# Designing a minibinder against a VRR-NUC domain-containing protein

The target is a VRR-NUC domain-containing protein.

Target sequence: MTLEQKIQNDIMVAMARHGCTVFRSNAGTVQTKFGTVIKLAPKGWPDITGFRHSDGKIILIEVKNETGKLRKDQIKFQKFIENKPVLYGVCRSVEDAIGLIESN

Starting minibinder sequence: SGEELKKEVNQYDEKFKEALASDDEGKAKVAVKALKKMIKLMPKKVRIFLLKVYIENLKEAAKKRKSFRKVYNGIKKLLKEQ

Predicted structure:
Amino acid sequence: MTLEQKIQNDIMVAMARHGCTVFRSNAGTVQTKFGTVIKLAPKGWPDITGFRHSDGKIILIEVKNETGKLRKDQIKFQKFIENKPVLYGVCRSVEDAIGLIESN
Amino acid sequence: SGEELKKEVNQYDEKFKEALASDDEGKAKVAVKALKKMIKLMPKKVRIFLLKVYIENLKEAAKKRKSFRKVYNGIKKLLKEQ
């Protein structure tokens, strides 16, 4: 398990304990037995998707380790959603994710 | 509880992905039913948001394969029911 995967898992557990419901985003590639690739979300979609129970606000969390940088498609997504009514964050720790949902 | 809700949502998400990845026309209804159960655990505006994302991103696969076309059409119907 990579450090980023561990942080992601810890964030998902923490969100469930802080009044949110989250699941892994379906932005990844699903390859069928025939080699067909299915995309359920656009490039750059964050790692975690969910909602906050108190107001139903959508949560989108991109997970990075301490030194991780956003890719070009992730930066494009960030710009696309910056004025949308969603809770978007680049989170490097559980504390970052808790801060996101409690401060906004 | 939030942990129980997370577990249910993720269980239906897994079922949806499995049925979709099968690329099996006979599993299209299974995929749509799993997604329907998943989104029923969500607020209405979250359901609509997610379904629109899936519709837009399955459009190309739906042109290429009958299995994905059936899922795509099922999801479009599901959106209309919200």
């Amino acid at each position: 398990m990579t450090l980023e995967q561990k942080i992601q898992n810890d964030i998902m557990v923490a969100m469930a304990r802080h009044g949110c419901t989250v699941f892994r985003s379906n932005a990844g590639t699903v390859q069928t037995k025939f080699g067909t690739v299915i995309k359920l979300a656009p490039k750059g979609w964050p790692d975690i998707t969910g909602f906050r129970h108190s107001d139903g606000k959508i949560i989108l969390i991109e997970v990075k380790n301490e030194t991780g940088k956003l890719r070009k498609d992730q930066i494009k997504f960030q710009k696309f959603i910056e004025n949308k009514p969603v809770l978007y964050g680049v989170c490097r720790s559980v504390e970052d994710a808790i801060g996101l949902i409690e401060s906004n | 509880s939030g942990e129980e809700l997370k577990k249910e949502v993720n269980q239906y998400d897994e079922k949806f992905k499995e049925a979709l990845a099968s690329d099996d026309e006979g599993k299209a209804k299974v995929a749509v039913k799993a997604l329907k159960k998943m989104i029923k655990l969500m607020p209405k505006k979250v359901r609509i948001f997610l379904l629109k994302v899936y519709i837009e991103n399955l459009k190309e696969a739906a042109k290429k394969r009958k299995s994905f076309r059936k899922v795509y059409n099922g999801i479009k119907k599901l959106l209309k029911e919200q």

All structures and effects on binding described here are computational predictions, not measurements.

## Lysine 70 to leucine

In the starting design, our first baseline, binder Lys70 sits in helix 4 and makes no lasting contact with the target. The mutant is predicted to bind more weakly and is set aside. Leucine makes no contact either, but the pose shifts: among other changes, binder Glu3 loses its salt bridge to target Arg17. Any effect appears indirect.

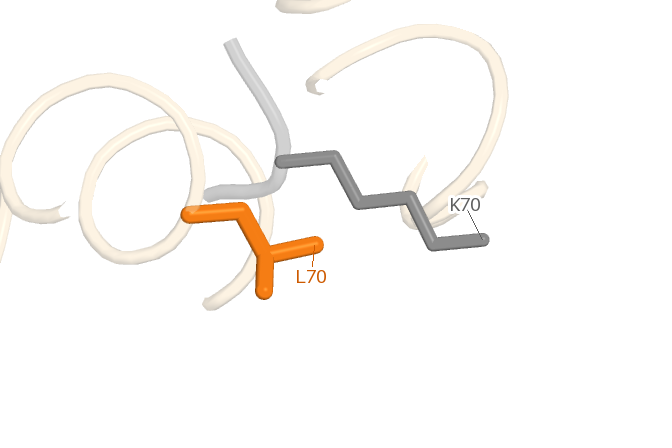
Binder lysine 70 to leucine, with the old side chain gray and the new one orange; target residues, blue in these close-ups, are too distant to appear here. Here and below, any dashes link polar atoms that lie close in one sampled model; the description keeps to bonds found in a majority of the models.

## Lysine 17 to arginine, proline 43 to leucine, tyrosine 54 to histidine

Binder Lys17 in helix 1 hydrogen-bonds to target Asn26, loop residue Pro43 rests against target Phe51, and Tyr54 in helix 3 meets target Leu40. Together, the replacements are predicted to destabilize the complex severely, so the baseline stands. The mutant cannot be placed reliably on the target, and no single replacement can be blamed.

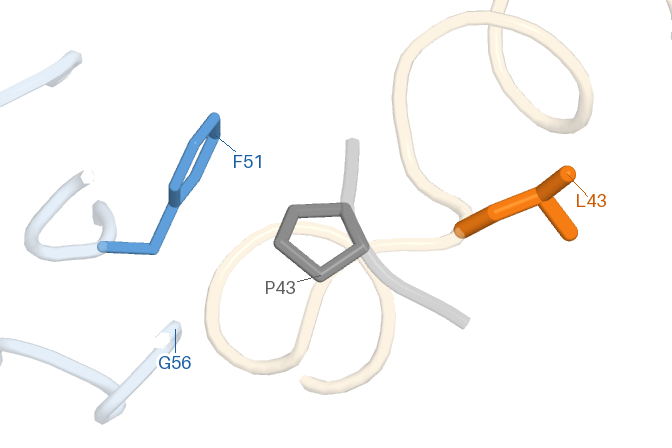
Binder proline 43 to leucine, overlaid on the earlier pose beside target Phe51 and Gly56.

## Aspartate 13 to asparagine

Binder Asp13, in helix 1, only grazes target Phe23, Arg24 and Asn26. This mutant is predicted to bind more tightly and becomes the baseline. Asn13 hydrogen-bonds to the backbone of target Arg24 and to Asn26. The likely explanation is that an amide can donate hydrogen bonds, which a carboxylate of nearly the same shape cannot.

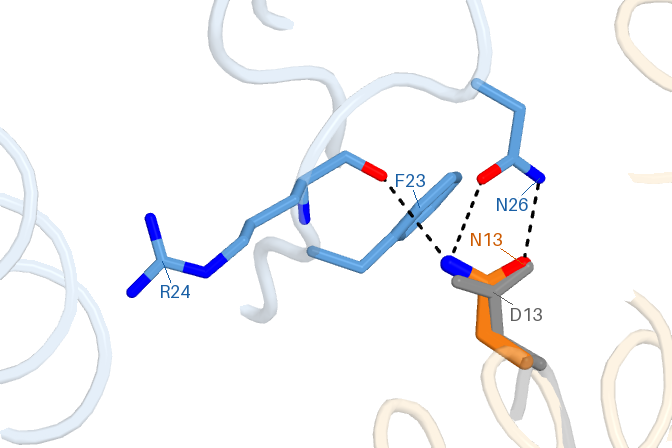
Binder aspartate 13 to asparagine, with target Phe23, Arg24 and Asn26.

## Leucine 20 to tyrosine, aspartate 23 to valine, methionine 42 to valine

Binder Leu20 in helix 1 lies against target Ile38 and Leu40. In the binder's loops, Asp23 meets target Thr32 and Phe34, and Met42 meets target Phe23 and Phe51. The combination is predicted to bind more weakly and is dropped.

Tyr20 keeps both partners, but Val23 loses its contacts and the shorter Val42 reaches only Phe51. Lost packing may outweigh a new salt bridge from binder Glu25 to target Lys33, although the three effects cannot be separated.

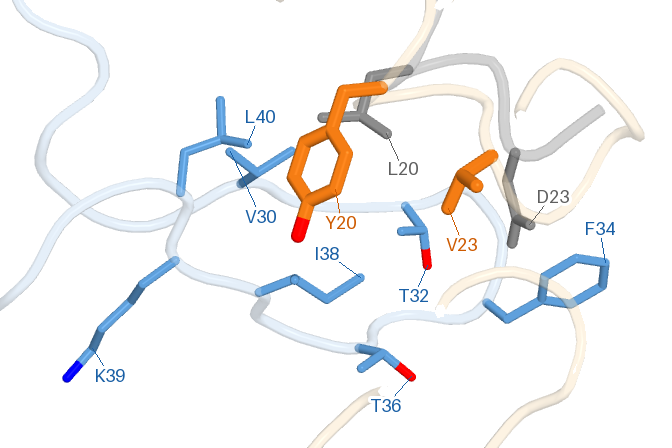
Binder leucine 20 to tyrosine and aspartate 23 to valine, near target Thr32, Phe34, Ile38 and Leu40.

## Proline 43 to methionine

Binder Pro43, in the loop before helix 3, contacts target Phe51. Replacing it alone is predicted to destabilize the complex greatly, and proline stays. As with the mutant containing Leu43, no reliable pose emerges. Proline's compact ring restricts the backbone, so it may hold the loop in a shape that neither larger, more flexible residue preserves.

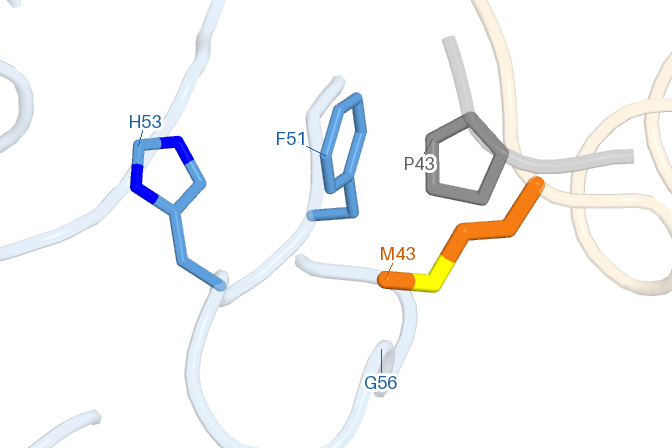
Binder proline 43 to methionine, with target Phe51, His53 and Gly56.

## Lysine 6 to glutamine

Binder Lys6, in helix 1, leans on target Met12 and Ala16. Glutamine is predicted to stabilize the complex and joins Asn13 in the baseline. It hydrogen-bonds to the backbone of target Met12 and Val22 while packing against Ala16 and Val22. A neutral amide, both donor and acceptor, probably suits these backbone groups better than lysine's charged tip.

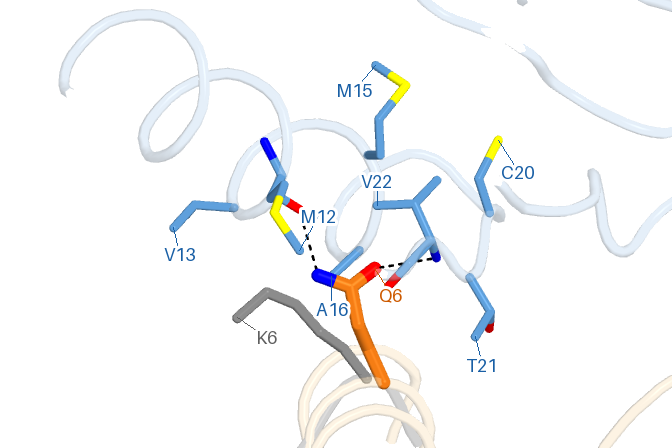
Binder lysine 6 to glutamine, among target residues including Met12, Ala16 and Val22.

## Glutamate 8 to lysine

Binder Glu8 is in helix 1 but has no steady partner on the target. Reversing its charge leaves predicted binding about the same, and the baseline is kept. Lys8 also finds no partner, and the loss of a contact between binder Lys45 and target Gly56 seems to matter little.

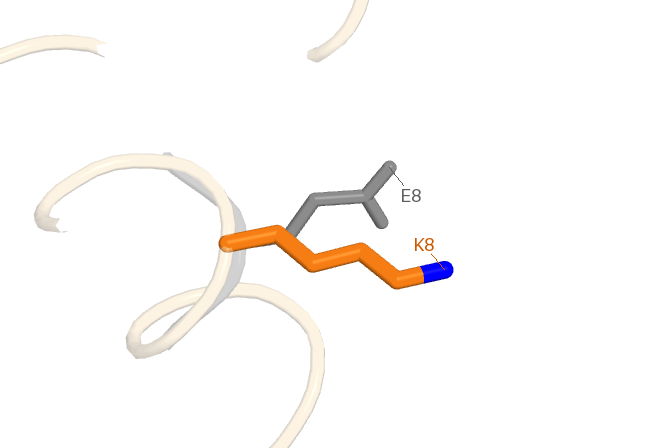
Binder glutamate 8 to lysine, with no target residue near enough to draw.

## Valine 46 to tyrosine

Binder Val46, in helix 3, sits against target Phe51. The mutant is predicted to bind far more weakly and is discarded. Tyr46 actually touches more of the target (Phe23, Thr49, Gly50, Phe51 and Ile58), yet binder Asn13 loses its hydrogen bond to the target Arg24 backbone. The large ring plausibly crowds this patch and disturbs the fit elsewhere.

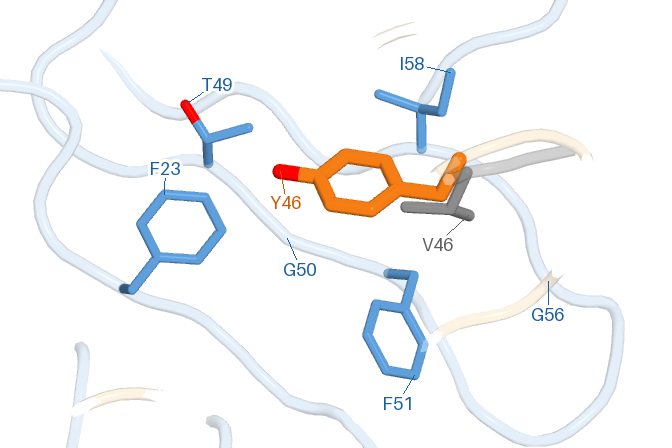
Binder valine 46 to tyrosine, with target Phe23, Thr49, Gly50, Phe51, Gly56 and Ile58.

## Valine 9 to leucine

From helix 1, binder Val9 touches target Thr21 and Phe23. Predicted binding hardly changes with leucine, so valine remains. Leu9 keeps Phe23, while binder Gln6 picks up the contact with Thr21. Either aliphatic side chain appears adequate.

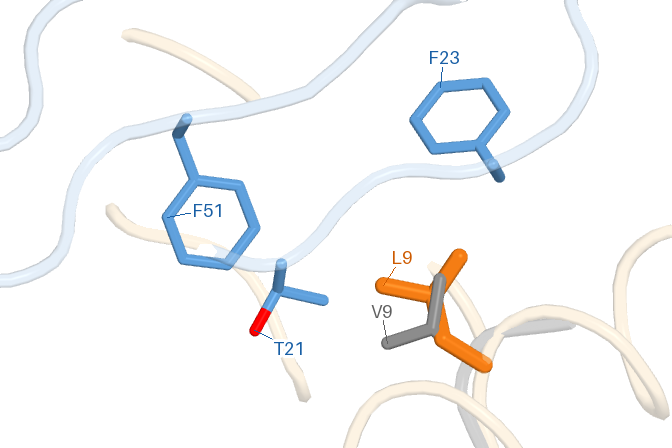
Binder valine 9 to leucine, with target Thr21, Phe23 and Phe51.

## Lysine 70 to leucine, with Gln6 and Asn13 present

Binder Lys70 still has no target partner in the current baseline. This time the mutant is predicted to bind about as well, and it is not adopted. Leu70 again stays clear of the target, suggesting that the earlier penalty depended on the surrounding design and its shifted pose.

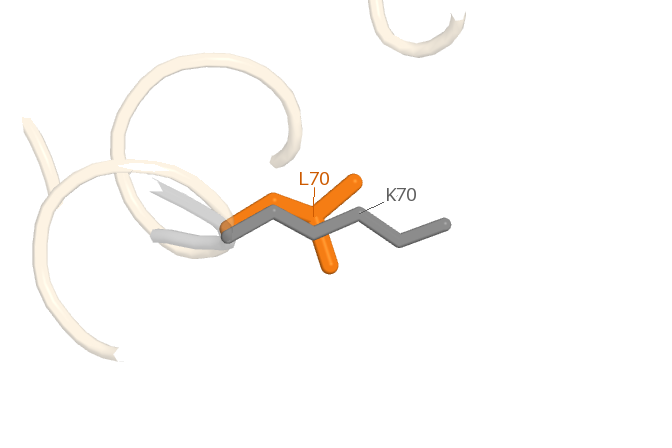
Binder lysine 70 to leucine, with no target residue in drawing range.

## Asparagine 73 to aspartate

Binder Asn73, also in helix 4, lacks a steady target contact. The replacement is predicted neither to stabilize nor to destabilize the complex appreciably, and is left out. Asp73 engages nothing on the target, which presumably explains why the added charge matters so little.

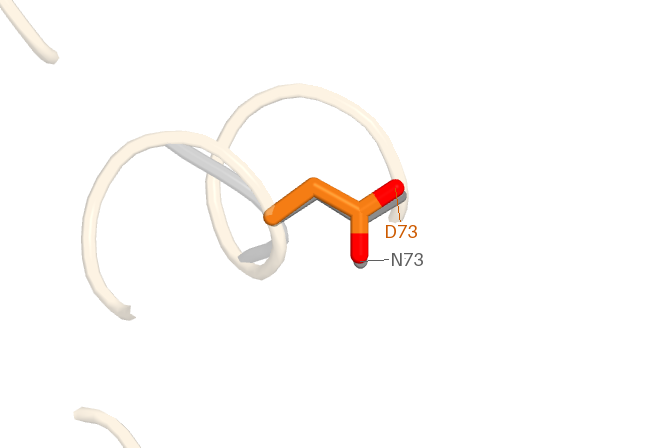
Binder asparagine 73 to aspartate, too far from the target for any of its residues to appear.

## Aspartate 23 to methionine

In this baseline, binder loop residue Asp23 just brushes target Thr32 and Phe34. The predicted affinity of the mutant is similar, so aspartate stays. Met23 only skims target Ile38. Binder Asp24, Glu25 and Arg65 gain contacts with target Phe34, Lys33 and Thr36, respectively, without evident benefit.

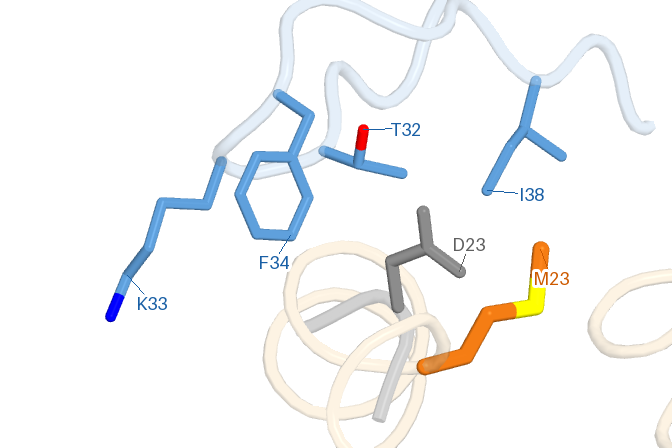
Binder aspartate 23 to methionine, with target Thr32, Lys33, Phe34 and Ile38.

## Glycine 2 to serine

Binder Gly2, at the start of helix 1, makes glancing contact with target Ala16. Serine has little effect on predicted binding and is not retained. It does hydrogen-bond to the backbone of target Ala16 and Cys20, but bonds at a mobile helix end may gain little over bonds to water.

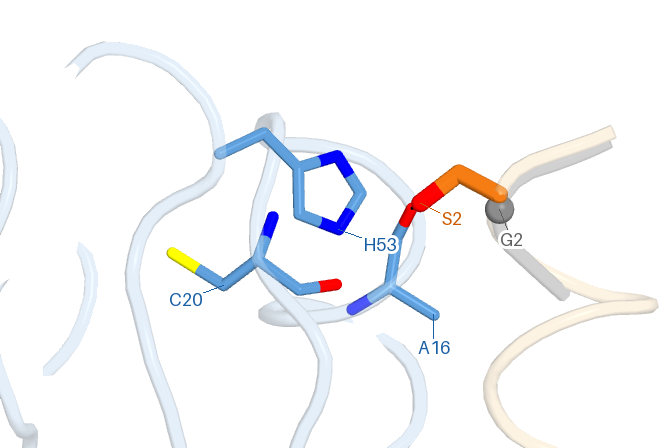
Binder glycine 2 to serine, with target Ala16, Cys20 and His53.

## Glutamate 3 to aspartate

Binder Glu3, in helix 1, lies along target Arg17 and forms a salt bridge with it. The mutant is predicted to bind about equally well, leaving the baseline unchanged. The shorter Asp3 gives up the packing but keeps the salt bridge, so either acid seems to serve.

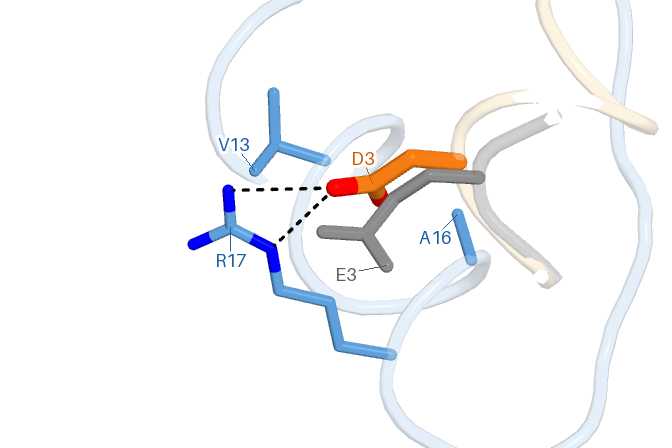
Binder glutamate 3 to aspartate, with target Val13, Ala16 and Arg17.

## Lysine 45 to threonine

Binder Lys45, in helix 3, rests on target Gly56. Threonine leaves the predicted stability of the complex essentially unchanged and is not carried forward. It scarcely reaches Gly56, suggesting that this contact contributes little.

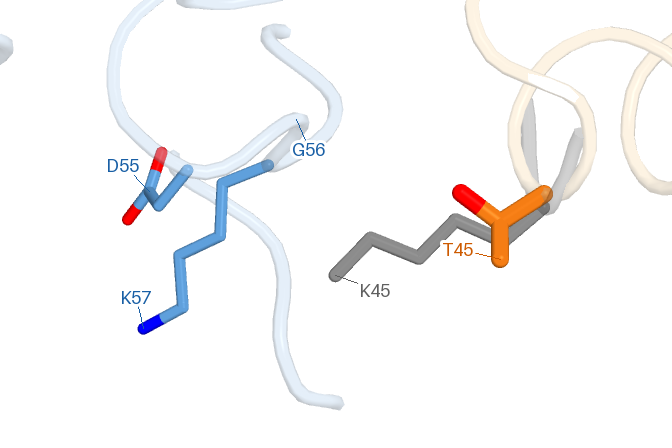
Binder lysine 45 to threonine, with target Asp55, Gly56 and Lys57.

## Phenylalanine 16 to leucine

Binder Phe16, in helix 1, presses against target Leu40. The mutant is predicted to bind much as the baseline does, and phenylalanine stays. Leu16 maintains the contact, so an aromatic ring appears unnecessary for this hydrophobic packing.

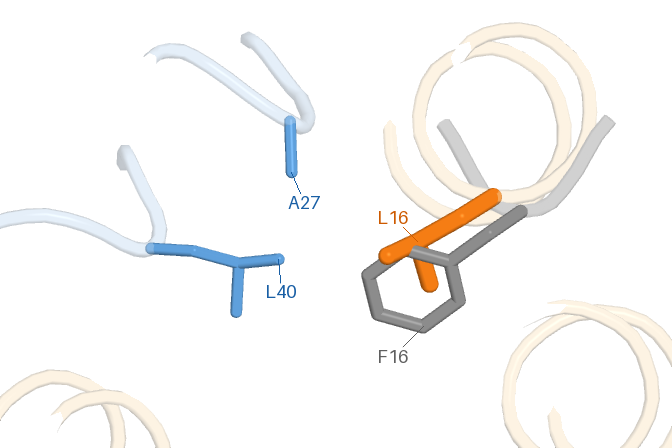
Binder phenylalanine 16 to leucine, with target Ala27 and Leu40.

## Alanine 21 to glycine

Binder Ala21, late in helix 1, lightly touches target Val30, Gln31, Thr32 and Lys33. Removing its methyl group makes no clear difference to predicted binding, and alanine is retained. Gly21 still grazes Thr32 and Lys33; the lost contacts were probably too slight to matter.

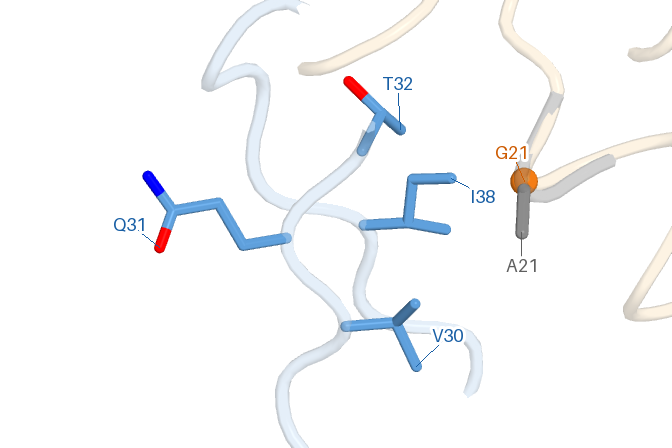
Binder alanine 21 to glycine, with target Val30, Gln31, Thr32 and Ile38.

## Tyrosine 54 to leucine

Binder Tyr54, in helix 3, lies against target Leu40. Leucine is predicted to destabilize the complex and is rejected. It still touches Leu40, but neighboring binder Val53 loses contact with target Ala41. The broad tyrosine ring may help seat this stretch of helix.

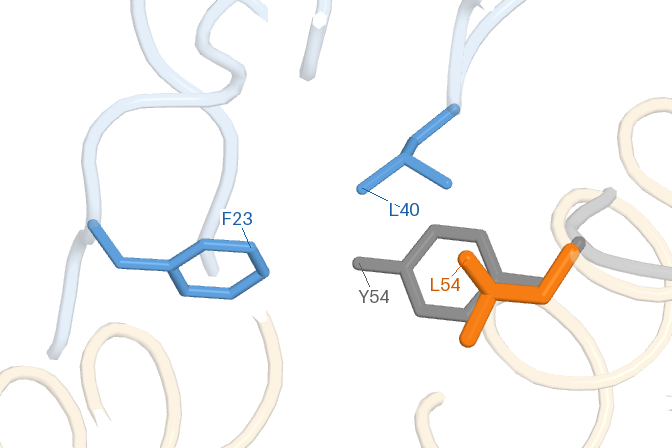
Binder tyrosine 54 to leucine, with target Phe23 and Leu40.

## Lysine 27 to glutamate, lysine 29 to glutamate, phenylalanine 68 to alanine

Binder Lys27 and Lys29, in helix 2, have no steady target contacts, while Phe68 in helix 4 meets target Thr32 and Ile38. This mutant is predicted to bind more tightly, and all three replacements are kept.

None of the new residues contacts the target consistently, but binder Lys17 gains a hydrogen bond to target Asn26 and packing against Val30. Removing the ring may let the binder settle differently, or the added negative charge may complement the target's basic residues. The contacts do not settle which replacement matters.

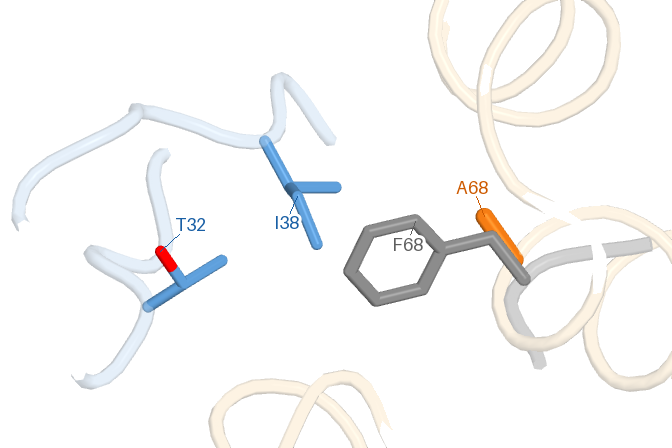
Binder phenylalanine 68 to alanine, with target Thr32 and Ile38.

## What the predictions favor against this target

The best design carries Gln6, Asn13, Glu27, Glu29 and Ala68. It has a confidently modelled interface and is predicted to bind far more tightly than the starting design.

Final sequence: SGEELQKEVNQYNEKFKEALASDDEGEAEVAVKALKKMIKLMPKKVRIFLLKVYIENLKEAAKKRKSARKVYNGIKKLLKEQ

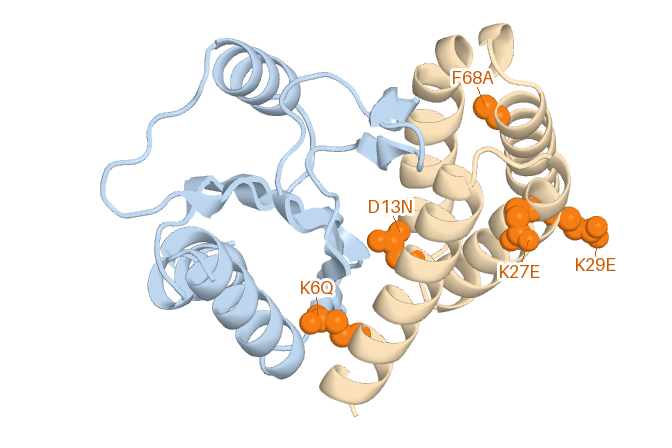
The final complex, with the target pale blue, the binder pale orange and side chains that differ from the start as orange spheres.

Along binder helix 1, the predictions favor neutral amides facing the target's backbone. Gln6, Asn10 and Asn13 together hydrogen-bond to the backbone of target Met12, Val22 and Arg24. Beside them, either acid at binder position 3 pairs with target Arg17, and binder Lys17 bonds to target Asn26.

Much of the remaining modelled interface is hydrophobic. Binder Val9, Met38, Met42, Pro43, Val46 and Leu50 cover target Phe23 and Phe51, while binder Phe49 and Val53 meet target Trp45. Binder Phe16, Leu20, Tyr54 and Leu58 surround target Leu40. Leucine is tolerated at binder positions 9 and 16, but the predictions favor proline at 43, a small hydrophobic residue at 46 and tyrosine at 54.

They argue against replacing that proline, crowding position 46 or shrinking Tyr54 to leucine. Single replacements at the binder's periphery offer no predicted gain, and Glu27, Glu29 and Ala68 are supported only as a set.